# Side chain replacements in a minibinder for an Entamoeba HD domain-containing protein

A histidine on one of the target's helices marks this site, lying where the binder's opening loop and second helix come together. The target is an HD domain-containing protein from Entamoeba, and the design facing it is a 63-residue minibinder with three helices.

Target sequence: MIHSEWEAPIDPFKILEKYYKELPIAKHILIEHGKSIYGKCEQVNAKHPEYHINMEFIKEVAYLHDIGIFLVDSPQFGCNGKEPYIKHGILGADILRELGLEYHARVAERHTGSGIDPTQIVEQHLPLPTDRILLPKTIEEKLLCYADKFFSKSHLEDTLTQQMIREKLQKHGKDVIQRLDDLFKMFE

Starting binder: QLPAQFRAKGYTVADVNAMARQAAVDYLRNAAARKERRRRFGGSAADRKEAQQDRWNDLYEDF

This is the structural model for those sequences.
């Protein structure tokens, strides 16, 4: 089982404040969304102690994985950036790498959908690089991607069911659904 | 904890969550209106750029 590297604790809330202090709706959404994701990850960790999940790292990425939202077209989240929404992962990763947070950056760029493979990028003409890995690889990257799917930023008080998540993603084809179902099986 | 701007006005977490839900509803309404305007009156380069961004946003919304 492959784990994300992690060297020392950081304070994700100081990082969020740096970029979101003038965006109070977005700040609230990202904190509440991160809280829900972390709670789901705690439940998985309790069920699967054999996975040896780095829960300190998970808490950090639960709050930081969407840090790129302010750069994208997301008025539904209180932001008015100019980039397409699908880029929030890679743009967040760019921010995190500039801060020296390589392994947090990998979580951010690999969390969209059930990951995004190069075939999707080419076939759907997505505005994403083909020379990055945008699929979750480590157990922590996969866990963040899994937990994220249960919590809509648009409906902070709701938890989606597995079937509702599948229905939202099935338009992207069988490979996306297969990766999603693999995540469900792994973290159940 | 709520951002200070909301705490100063006495908003609860439930109030701000409702504001976020309303922003999502407004977004969908505005997206539908953009698409209808382009259908009726569109054709400019700006219209084509707007349409491409709407298509990308529709593929991966809220994830």
């Amino acid at each position: 089982m492959i784990h994300s590297e992690w060297e020392a604790p950081i304070d994700p809330f100081k990082i969020l404040e740096k970029y979101y202090k003038e965006l109070p709706i977005a700040k609230h959404i990202l904190i509440e969304h991160g809280k829900s994701i972390y709670g789901k990850c705690e439940q998985v960790n309790a069920k699967h102690p054999e996975y040896h999940i780095n829960m300190e790292f998970i808490k950090e990425v639960a709050y930081l994985h969407d840090i790129g939202i302010f750069l994208v077209d997301s008025p539904q989240f209180g932001c008015n950036g100019k980039e397409p929404y699908i880029k929030h992962g890679i743009l967040g990763a760019d921010i995190l790498r500039e801060l020296g947070l390589e392994y947090h950056a990998r979580v951010a760029e690999r969390h969209t959908g059930s990951g995004i493979d190069p075939t999707q990028i080419v076939e759907q003409h997505l505005p994403l690089p083909t020379d990055r890995i945008l699929l979750p690889k480590t157990i922590e990257e996969k866990l963040l991607c899994y937990a994220d799917k249960f919590f809509s930023k648009s409906h902070l008080e709701d938890t989606l069911t597995q079937q509702m998540i599948r229905e939202k993603l099935q338009k992207h084809g069988k490979d996306v659904i297969q990766r999603l179902d693999d995540l469900f099986k792994m973290f159940e | 904890q709520l951002p200070a701007q909301f705490r100063a006005k006495g908003y609860t977490v439930a109030d701000v969550n409702a504001m976020a839900r309303q922003a999502a509803v407004d977004y969908l309404r505005n997206a539908a209106a953009r698409k209808e305007r382009r259908r009726r009156f569109g054709g400019s380069a700006a219209d084509r750029k707007e349409a491409q961004q709407d298509r990308w946003n529709d593929l991966y919304e809220d994830f």

That histidine is the target's His28. Every structure and outcome described here is a computed prediction, and none has been checked in the laboratory. Each variant makes one replacement in the best design so far and is compared with it.

Variant 1. Q: Pro3, in the binder's opening loop, rests against the target's Pro24 and His28. What does p.Pro3Leu do? A: Predicted binding is weaker, so the starting design stays. The variant cannot be placed reliably on the target, leaving no new contacts to inspect. Proline restricts the backbone, and that stiffness may help hold the loop in position.

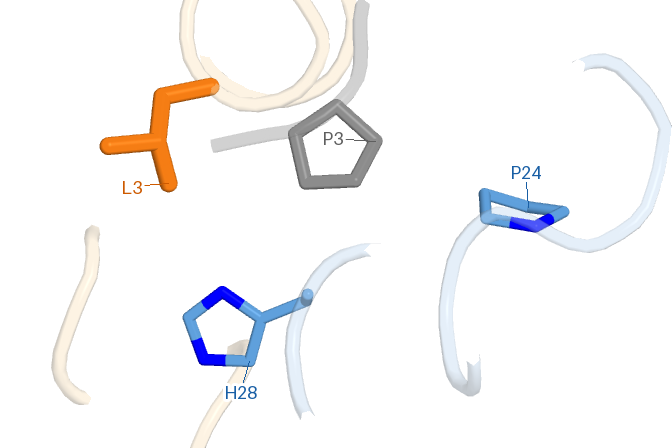
The p.Pro3Leu replacement, with the old side chain in gray, the new one in orange, and the target's Pro24 and His28 in blue. The close-ups each come from a single predicted structure, whose polar contacts are dashed; the text counts only contacts that most of the models share.

Variant 2. Q: On the binder's third helix, Tyr60 sits among the target's Ile86, Thr112, Ile116 and His172 and hydrogen bonds to its Gln120. How does p.Tyr60His fare? A: Computed binding goes down sharply, and tyrosine is kept. No trustworthy bound arrangement emerges. The smaller, more polar histidine probably cannot both fill this largely nonpolar pocket and reach Gln120.

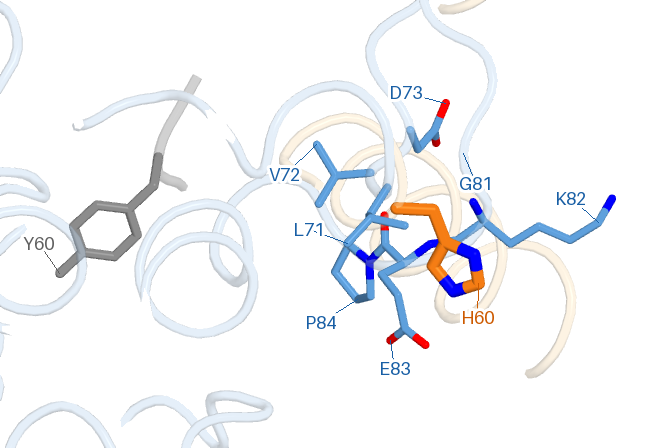
The p.Tyr60His variant laid onto the earlier design's pose, with target residues including Asp73, Lys82 and Pro84.

Variant 3. Q: Ala23, on the binder's second helix, touches the target's Gln76. What follows from p.Ala23Leu? A: Predicted binding is much stronger, and this becomes the best design so far. Leucine keeps the Gln76 contact and also reaches the target's Ile25, while the binder's Tyr60 gains contact with the target's Leu169. The longer side chain likely covers hydrophobic surface that alanine's methyl group leaves open.

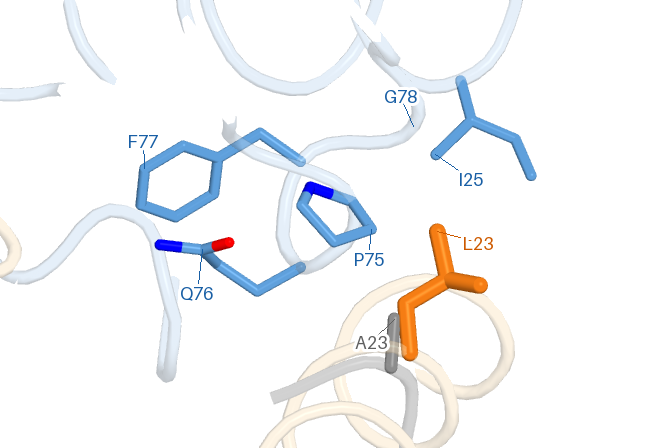
The p.Ala23Leu replacement beside the target's Ile25, Pro75, Gln76 and Phe77.

Variant 4. Q: In the binder's first helix, Gln5 hydrogen bonds to the backbone of the target's Lys21 and leans on its Pro24. What is the effect of p.Gln5Glu? A: Computed binding is about the same, and the replacement is not carried forward. Glutamate still touches Pro24 but loses the hydrogen bond, and the binder's Pro3 slips off Pro24. These lost contacts appear to contribute little.

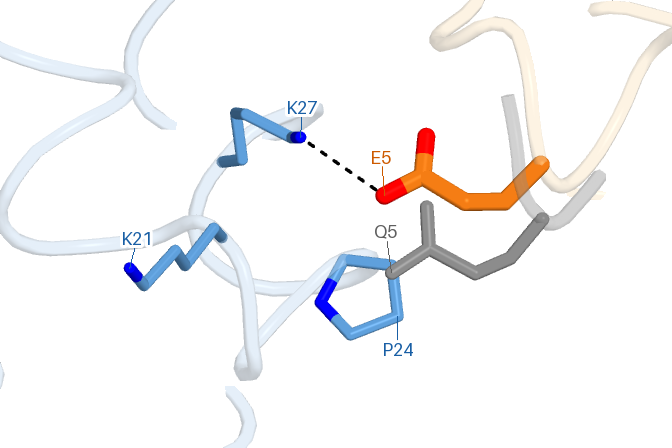
The p.Gln5Glu replacement with the target's Lys21, Pro24 and Lys27.

Variant 5. Q: The binder's Leu59, on the third helix, lies against the target's His172 and makes a backbone hydrogen bond to it. What happens with p.Leu59Glu? A: Predicted binding is far weaker, so leucine stays. The hydrogen bond survives, but the packing against His172 disappears. Other contacts rearrange, and the binder's Asp58 loses its backbone bond to the target's Lys171. A charged carboxylate is probably a poor substitute for leucine's nonpolar cover over the histidine ring.

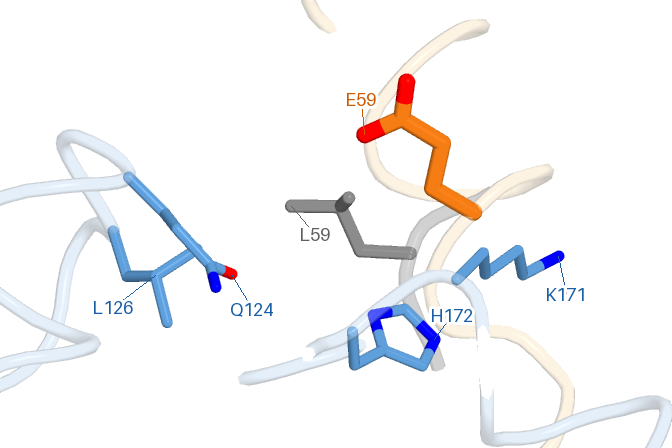
The p.Leu59Glu replacement near the target's Gln124, Leu126, Lys171 and His172.

Variant 6. Q: Asn57, on the same binder helix, hydrogen bonds to the target's Asp73 and Tyr85 backbone, and also rests against Tyr85. How does p.Asn57Asp compare? A: Computed binding goes down, and asparagine remains. Aspartate loses those contacts and puts a negative charge near Asp73, while the binder's Gln53 also loses its hydrogen bonds. The likely cause is that an amide can donate a hydrogen bond to Asp73, whereas a carboxylate repels it.

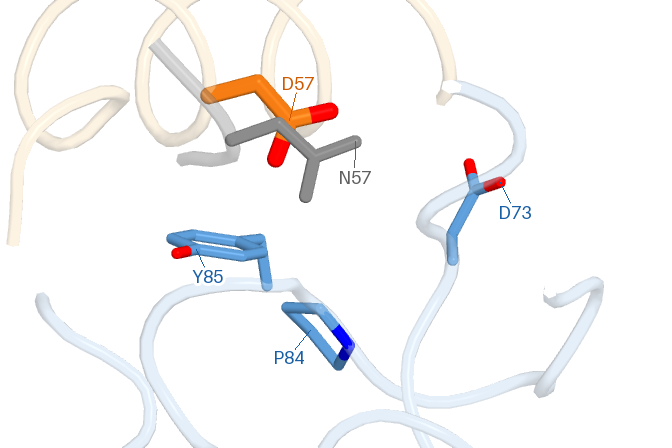
The p.Asn57Asp replacement with the target's Asp73, Pro84 and Tyr85.

Variant 7. Q: From the binder's second helix, Asn17 hydrogen bonds to the target's His28 and Glu157. What comes of p.Asn17Asp? A: The variant is set aside because predicted binding is weaker. Aspartate holds on to His28, but its charge now sits close to Glu157 with no hydrogen bond between them. Asparagine, which both donates and accepts hydrogen bonds, seems better suited to bridging this pair.

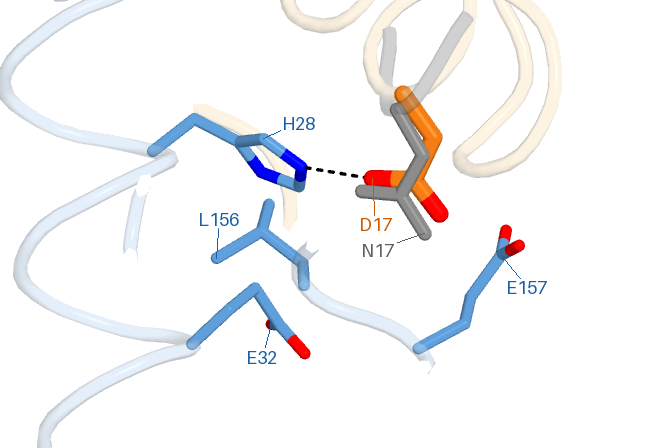
The p.Asn17Asp replacement among the target's His28, Glu32, Leu156 and Glu157.

Variant 8. Q: Gln53, on the binder's third helix, hydrogen bonds to the target's Asp73 and Lys82 backbone and touches its Pro84. What does p.Gln53Arg do? A: Computed binding goes down, so glutamine is retained. Arginine forms a salt bridge with Asp73 and keeps the backbone bond, but leaves Pro84. The binder's Asp62 also loses contact with the target's Phe77. The new charge pair may not repay the lost packing and the cost of ordering a long side chain.

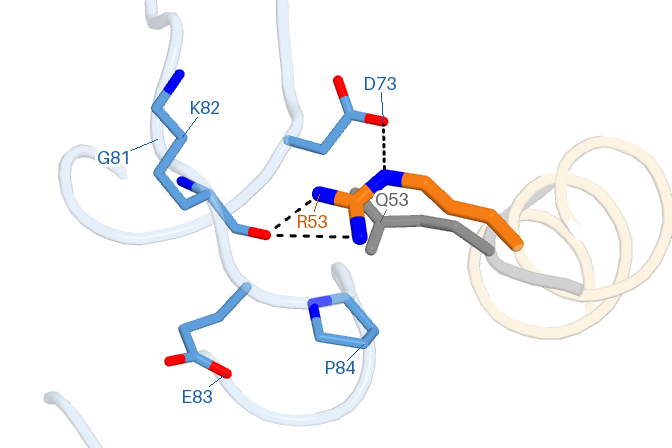
The p.Gln53Arg replacement beside the target's Asp73, Lys82, Glu83 and Pro84.

Variant 9. Q: The binder's Tyr60 now contacts the target's Ile86, Thr112, Gly113, Ile116, Leu169 and His172, and still hydrogen bonds to its Gln120. What is the result of p.Tyr60Trp? A: Predicted binding is weaker, and tyrosine stays. Tryptophan reaches the target's Leu126 but gives up Gly113, Leu169 and the Gln120 bond. The binder's Asp62 also loses its salt bridge with the target's Lys153. Together with the histidine variant, this suggests that the pocket suits tyrosine's particular size and hydroxyl group.

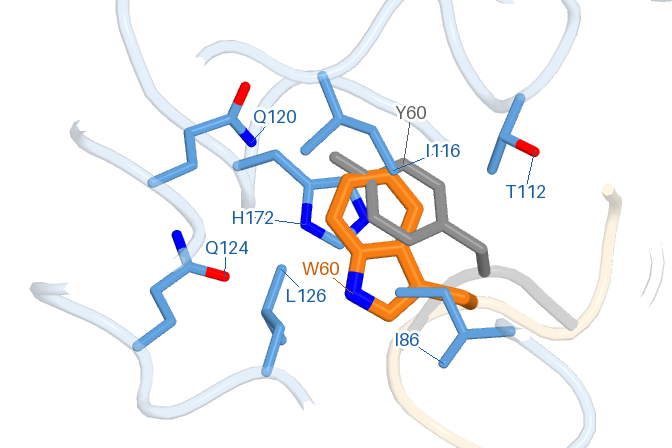
The p.Tyr60Trp replacement with target residues including Ile86, Ile116, Gln120, Leu126 and His172.

Variant 10. Q: Val16, on the binder's second helix, sits against the target's His28. How does p.Val16Leu fare? A: Computed binding goes down, and valine is kept. Leucine still touches His28, but the binder's Pro3 no longer does, and its Gln5 loses the hydrogen bond to the target's Lys21. The binder's Met19 takes over from Leu23 against the target's Ile25. The extra bulk may nudge this whole region out of its preferred fit.

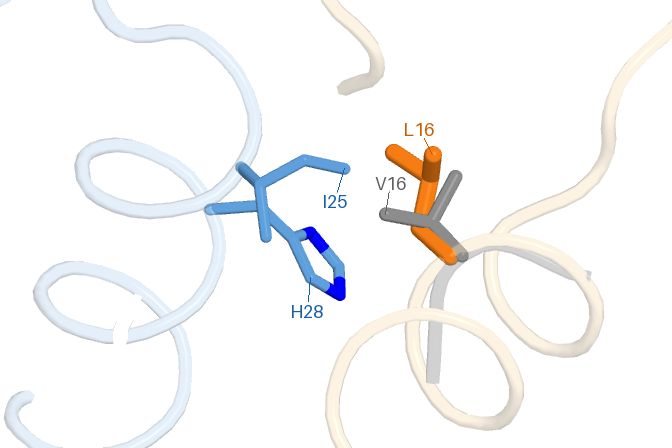
The p.Val16Leu replacement next to the target's Ile25 and His28.

Variant 11. Q: One helical turn along, the binder's Ala20 touches the target's Ile29. What happens with p.Ala20Val? A: Predicted binding is stronger, so Val20 joins Leu23 in the best design so far. Valine keeps Ile29 and adds the target's Ser154 and Leu156, although the binder's Asp62 loses its hydrogen bonds to Ser154. Filling the space between nonpolar side chains plausibly outweighs that loss.

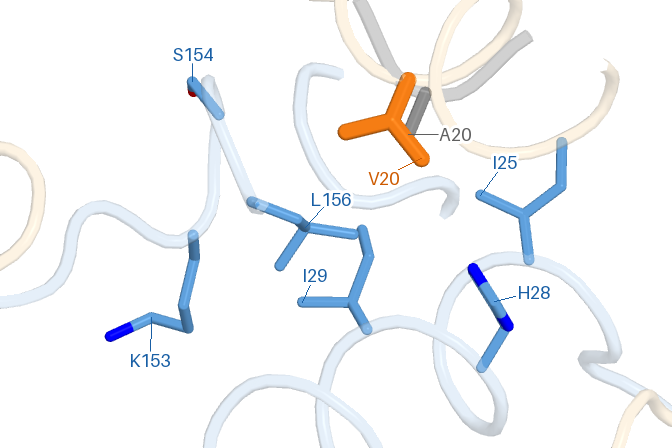
The p.Ala20Val replacement with target residues including Ile29, Ser154 and Leu156.

Variant 12. Q: Glu61, in the binder's closing loop, only grazes the target's Tyr85. What does p.Glu61Leu do? A: Computed binding is essentially unchanged, and glutamate stays. Leucine merely brushes the target's Gln76. A hydrophobic side chain presumably offers little where it has no surface to settle against.

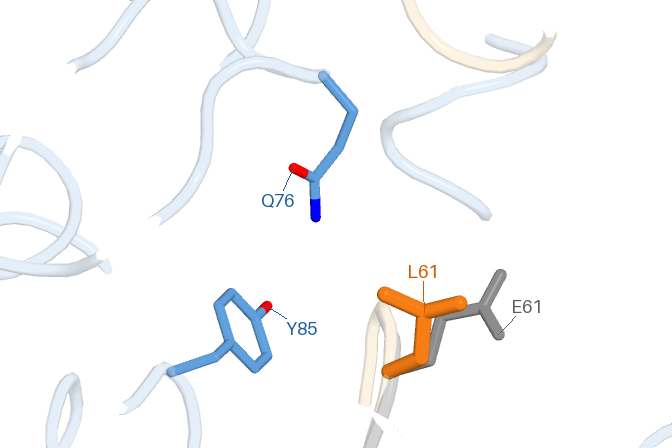
The p.Glu61Leu replacement with the target's Gln76 and Tyr85.

Variant 13. Q: The binder's Tyr27, on the second helix, lies across the target's Pro75 and Gln76. How does p.Tyr27His compare? A: Predicted binding holds roughly level, and the replacement is not adopted. Histidine contacts the same target residues, which suggests that a smaller flat ring can cover this loop about as well.

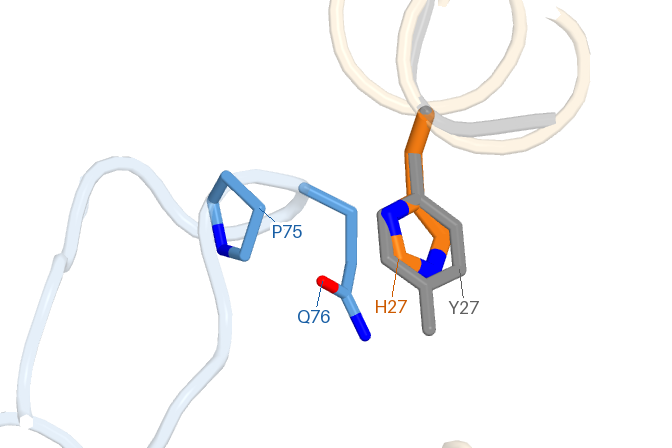
The p.Tyr27His replacement beside the target's Pro75 and Gln76.

Variant 14. Q: Arg21, also on the binder's second helix, forms a salt bridge with the target's Glu157. What follows from p.Arg21Lys? A: There is little change in computed binding, so arginine remains. Lysine makes only glancing contact with the target's Ser154, His155 and Glu157, while the binder's Asn57 gains packing against the target's Asp73. The salt bridge may be worth little, or a nearby positive charge may be enough.

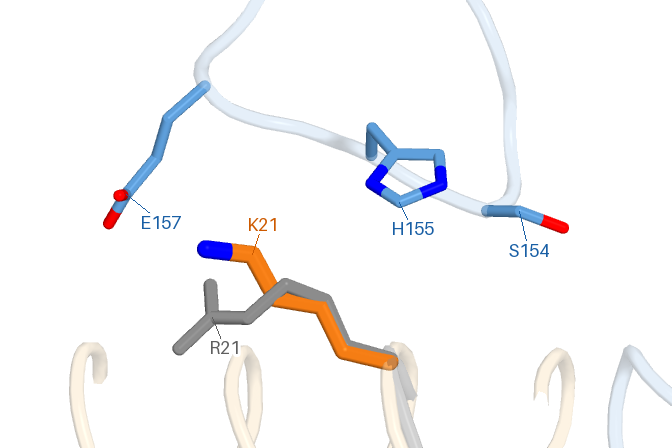
The p.Arg21Lys replacement near the target's Ser154, His155 and Glu157.

Variant 15. Q: With Val20 in place, the binder's Gln5 still bonds to the target's Lys21 backbone and touches its Pro24. What does p.Gln5Glu do in this setting? A: Predicted binding again stays about the same, and glutamine is kept. Glutamate retains Pro24 and exchanges the hydrogen bond for a salt bridge with the target's Lys27. Water may compete for these polar groups, leaving little to choose between the pairings.

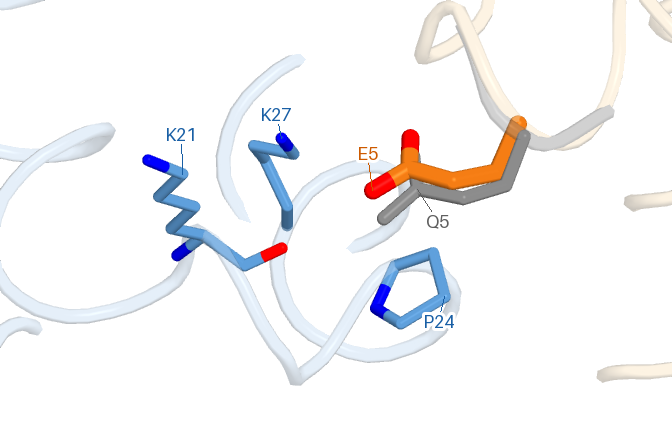
The p.Gln5Glu replacement alongside the target's Lys21, Pro24 and Lys27.

Variant 16. Q: The binder's Asn17 hydrogen bonds to the target's His28 and Glu157 and now also touches its Leu156. What is the effect of p.Asn17Arg? A: Computed binding goes down, leaving asparagine in place. Arginine lies against Glu157 without forming a salt bridge, and the original hydrogen bonds vanish. The binder's Leu2 also comes away from His28. Since neither aspartate nor arginine matches asparagine here, a short neutral bridge probably matters more than charge.

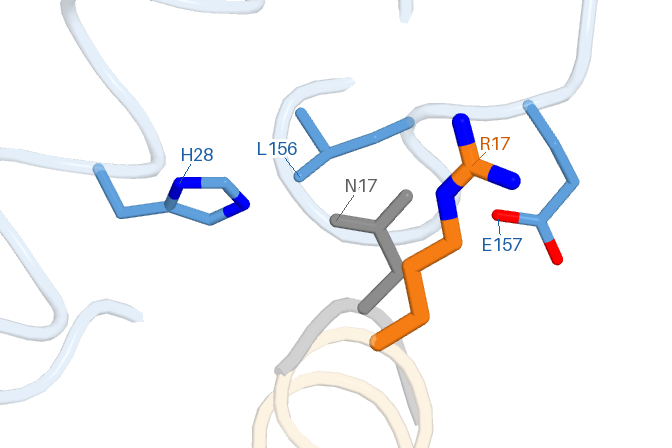
The p.Asn17Arg replacement with the target's His28, Leu156 and Glu157.

Variant 17. Q: The binder's Tyr27 still covers the target's Pro75 and Gln76. What comes of p.Tyr27Ile? A: Predicted binding is weaker, so tyrosine stays. Isoleucine touches the same residues, and the local contacts do not explain the drop. Farther away, the binder's Asp62 loses its salt bridge with the target's Lys153. Given that histidine is tolerated, a flat ring may fit against the proline better than a branched chain does.

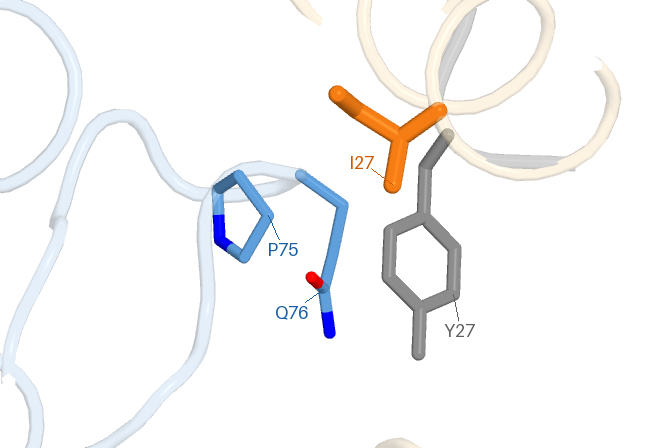
The p.Tyr27Ile replacement next to the target's Pro75 and Gln76.

Variant 18. Q: Phe63, at the binder's C terminus, rests against the target's Lys149, Ile165, Lys168 and Leu169. How does p.Phe63Asn fare? A: Computed binding hardly moves, and phenylalanine is retained. Asparagine only skims the target, near residues including Tyr85, Asp148, Lys168 and Leu169. The contacts do not explain why losing the ring costs so little, though a chain end may be too mobile to gain much from it.

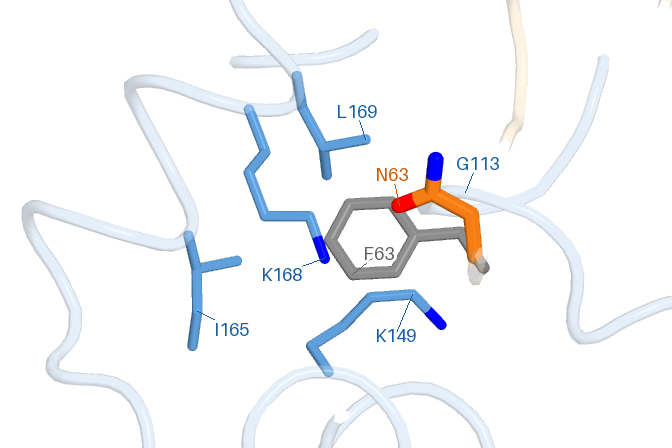
The p.Phe63Asn replacement among the target's Gly113, Lys149, Ile165, Lys168 and Leu169.

The best design overall is variant 11, which carries p.Ala23Leu and p.Ala20Val. Its predicted binding is much stronger than that of the starting design, and its interface is modelled with confidence.

Final binder: QLPAQFRAKGYTVADVNAMVRQLAVDYLRNAAARKERRRRFGGSAADRKEAQQDRWNDLYEDF

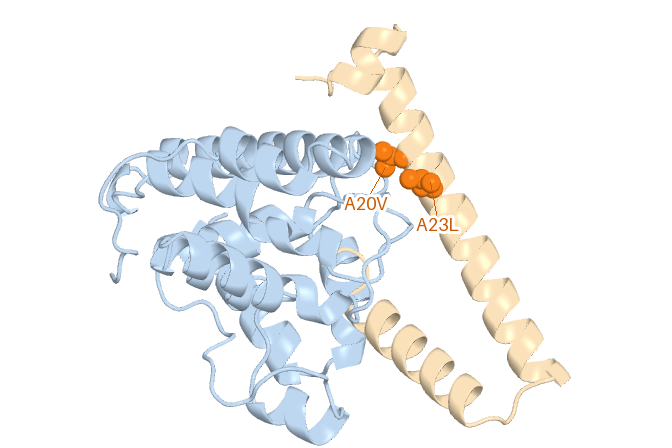
The whole final complex, with the target in pale blue, the binder in pale orange, and the side chains that differ from the start as orange spheres.

What does this target want from a binder? Along the binder's second helix, the predictions favor nonpolar side chains sized to the available space: leucine at 23 to reach the target's Ile25, valine at 20 against its Ile29 and Leu156, and valine rather than leucine at 16 beside its His28. Binder position 27 appears to prefer a flat ring. On the third helix, they favor Leu59 against the target's His172 and Tyr60 in the pocket beside the target's Gln120. The largest losses in predicted binding come at these two positions.

The predictions also favor neutral amides at binder positions 17, 53 and 57, where they hydrogen bond to the target's Glu157 or Asp73. They argue against aspartate at 17 or 57, next to those acids, and against arginine at 17 or 53 despite its complementary charge. Binder positions 5, 21, 61 and 63 tolerate the replacements tried, and neither a new salt bridge at 5 nor a loosely placed leucine at 61 raises computed binding.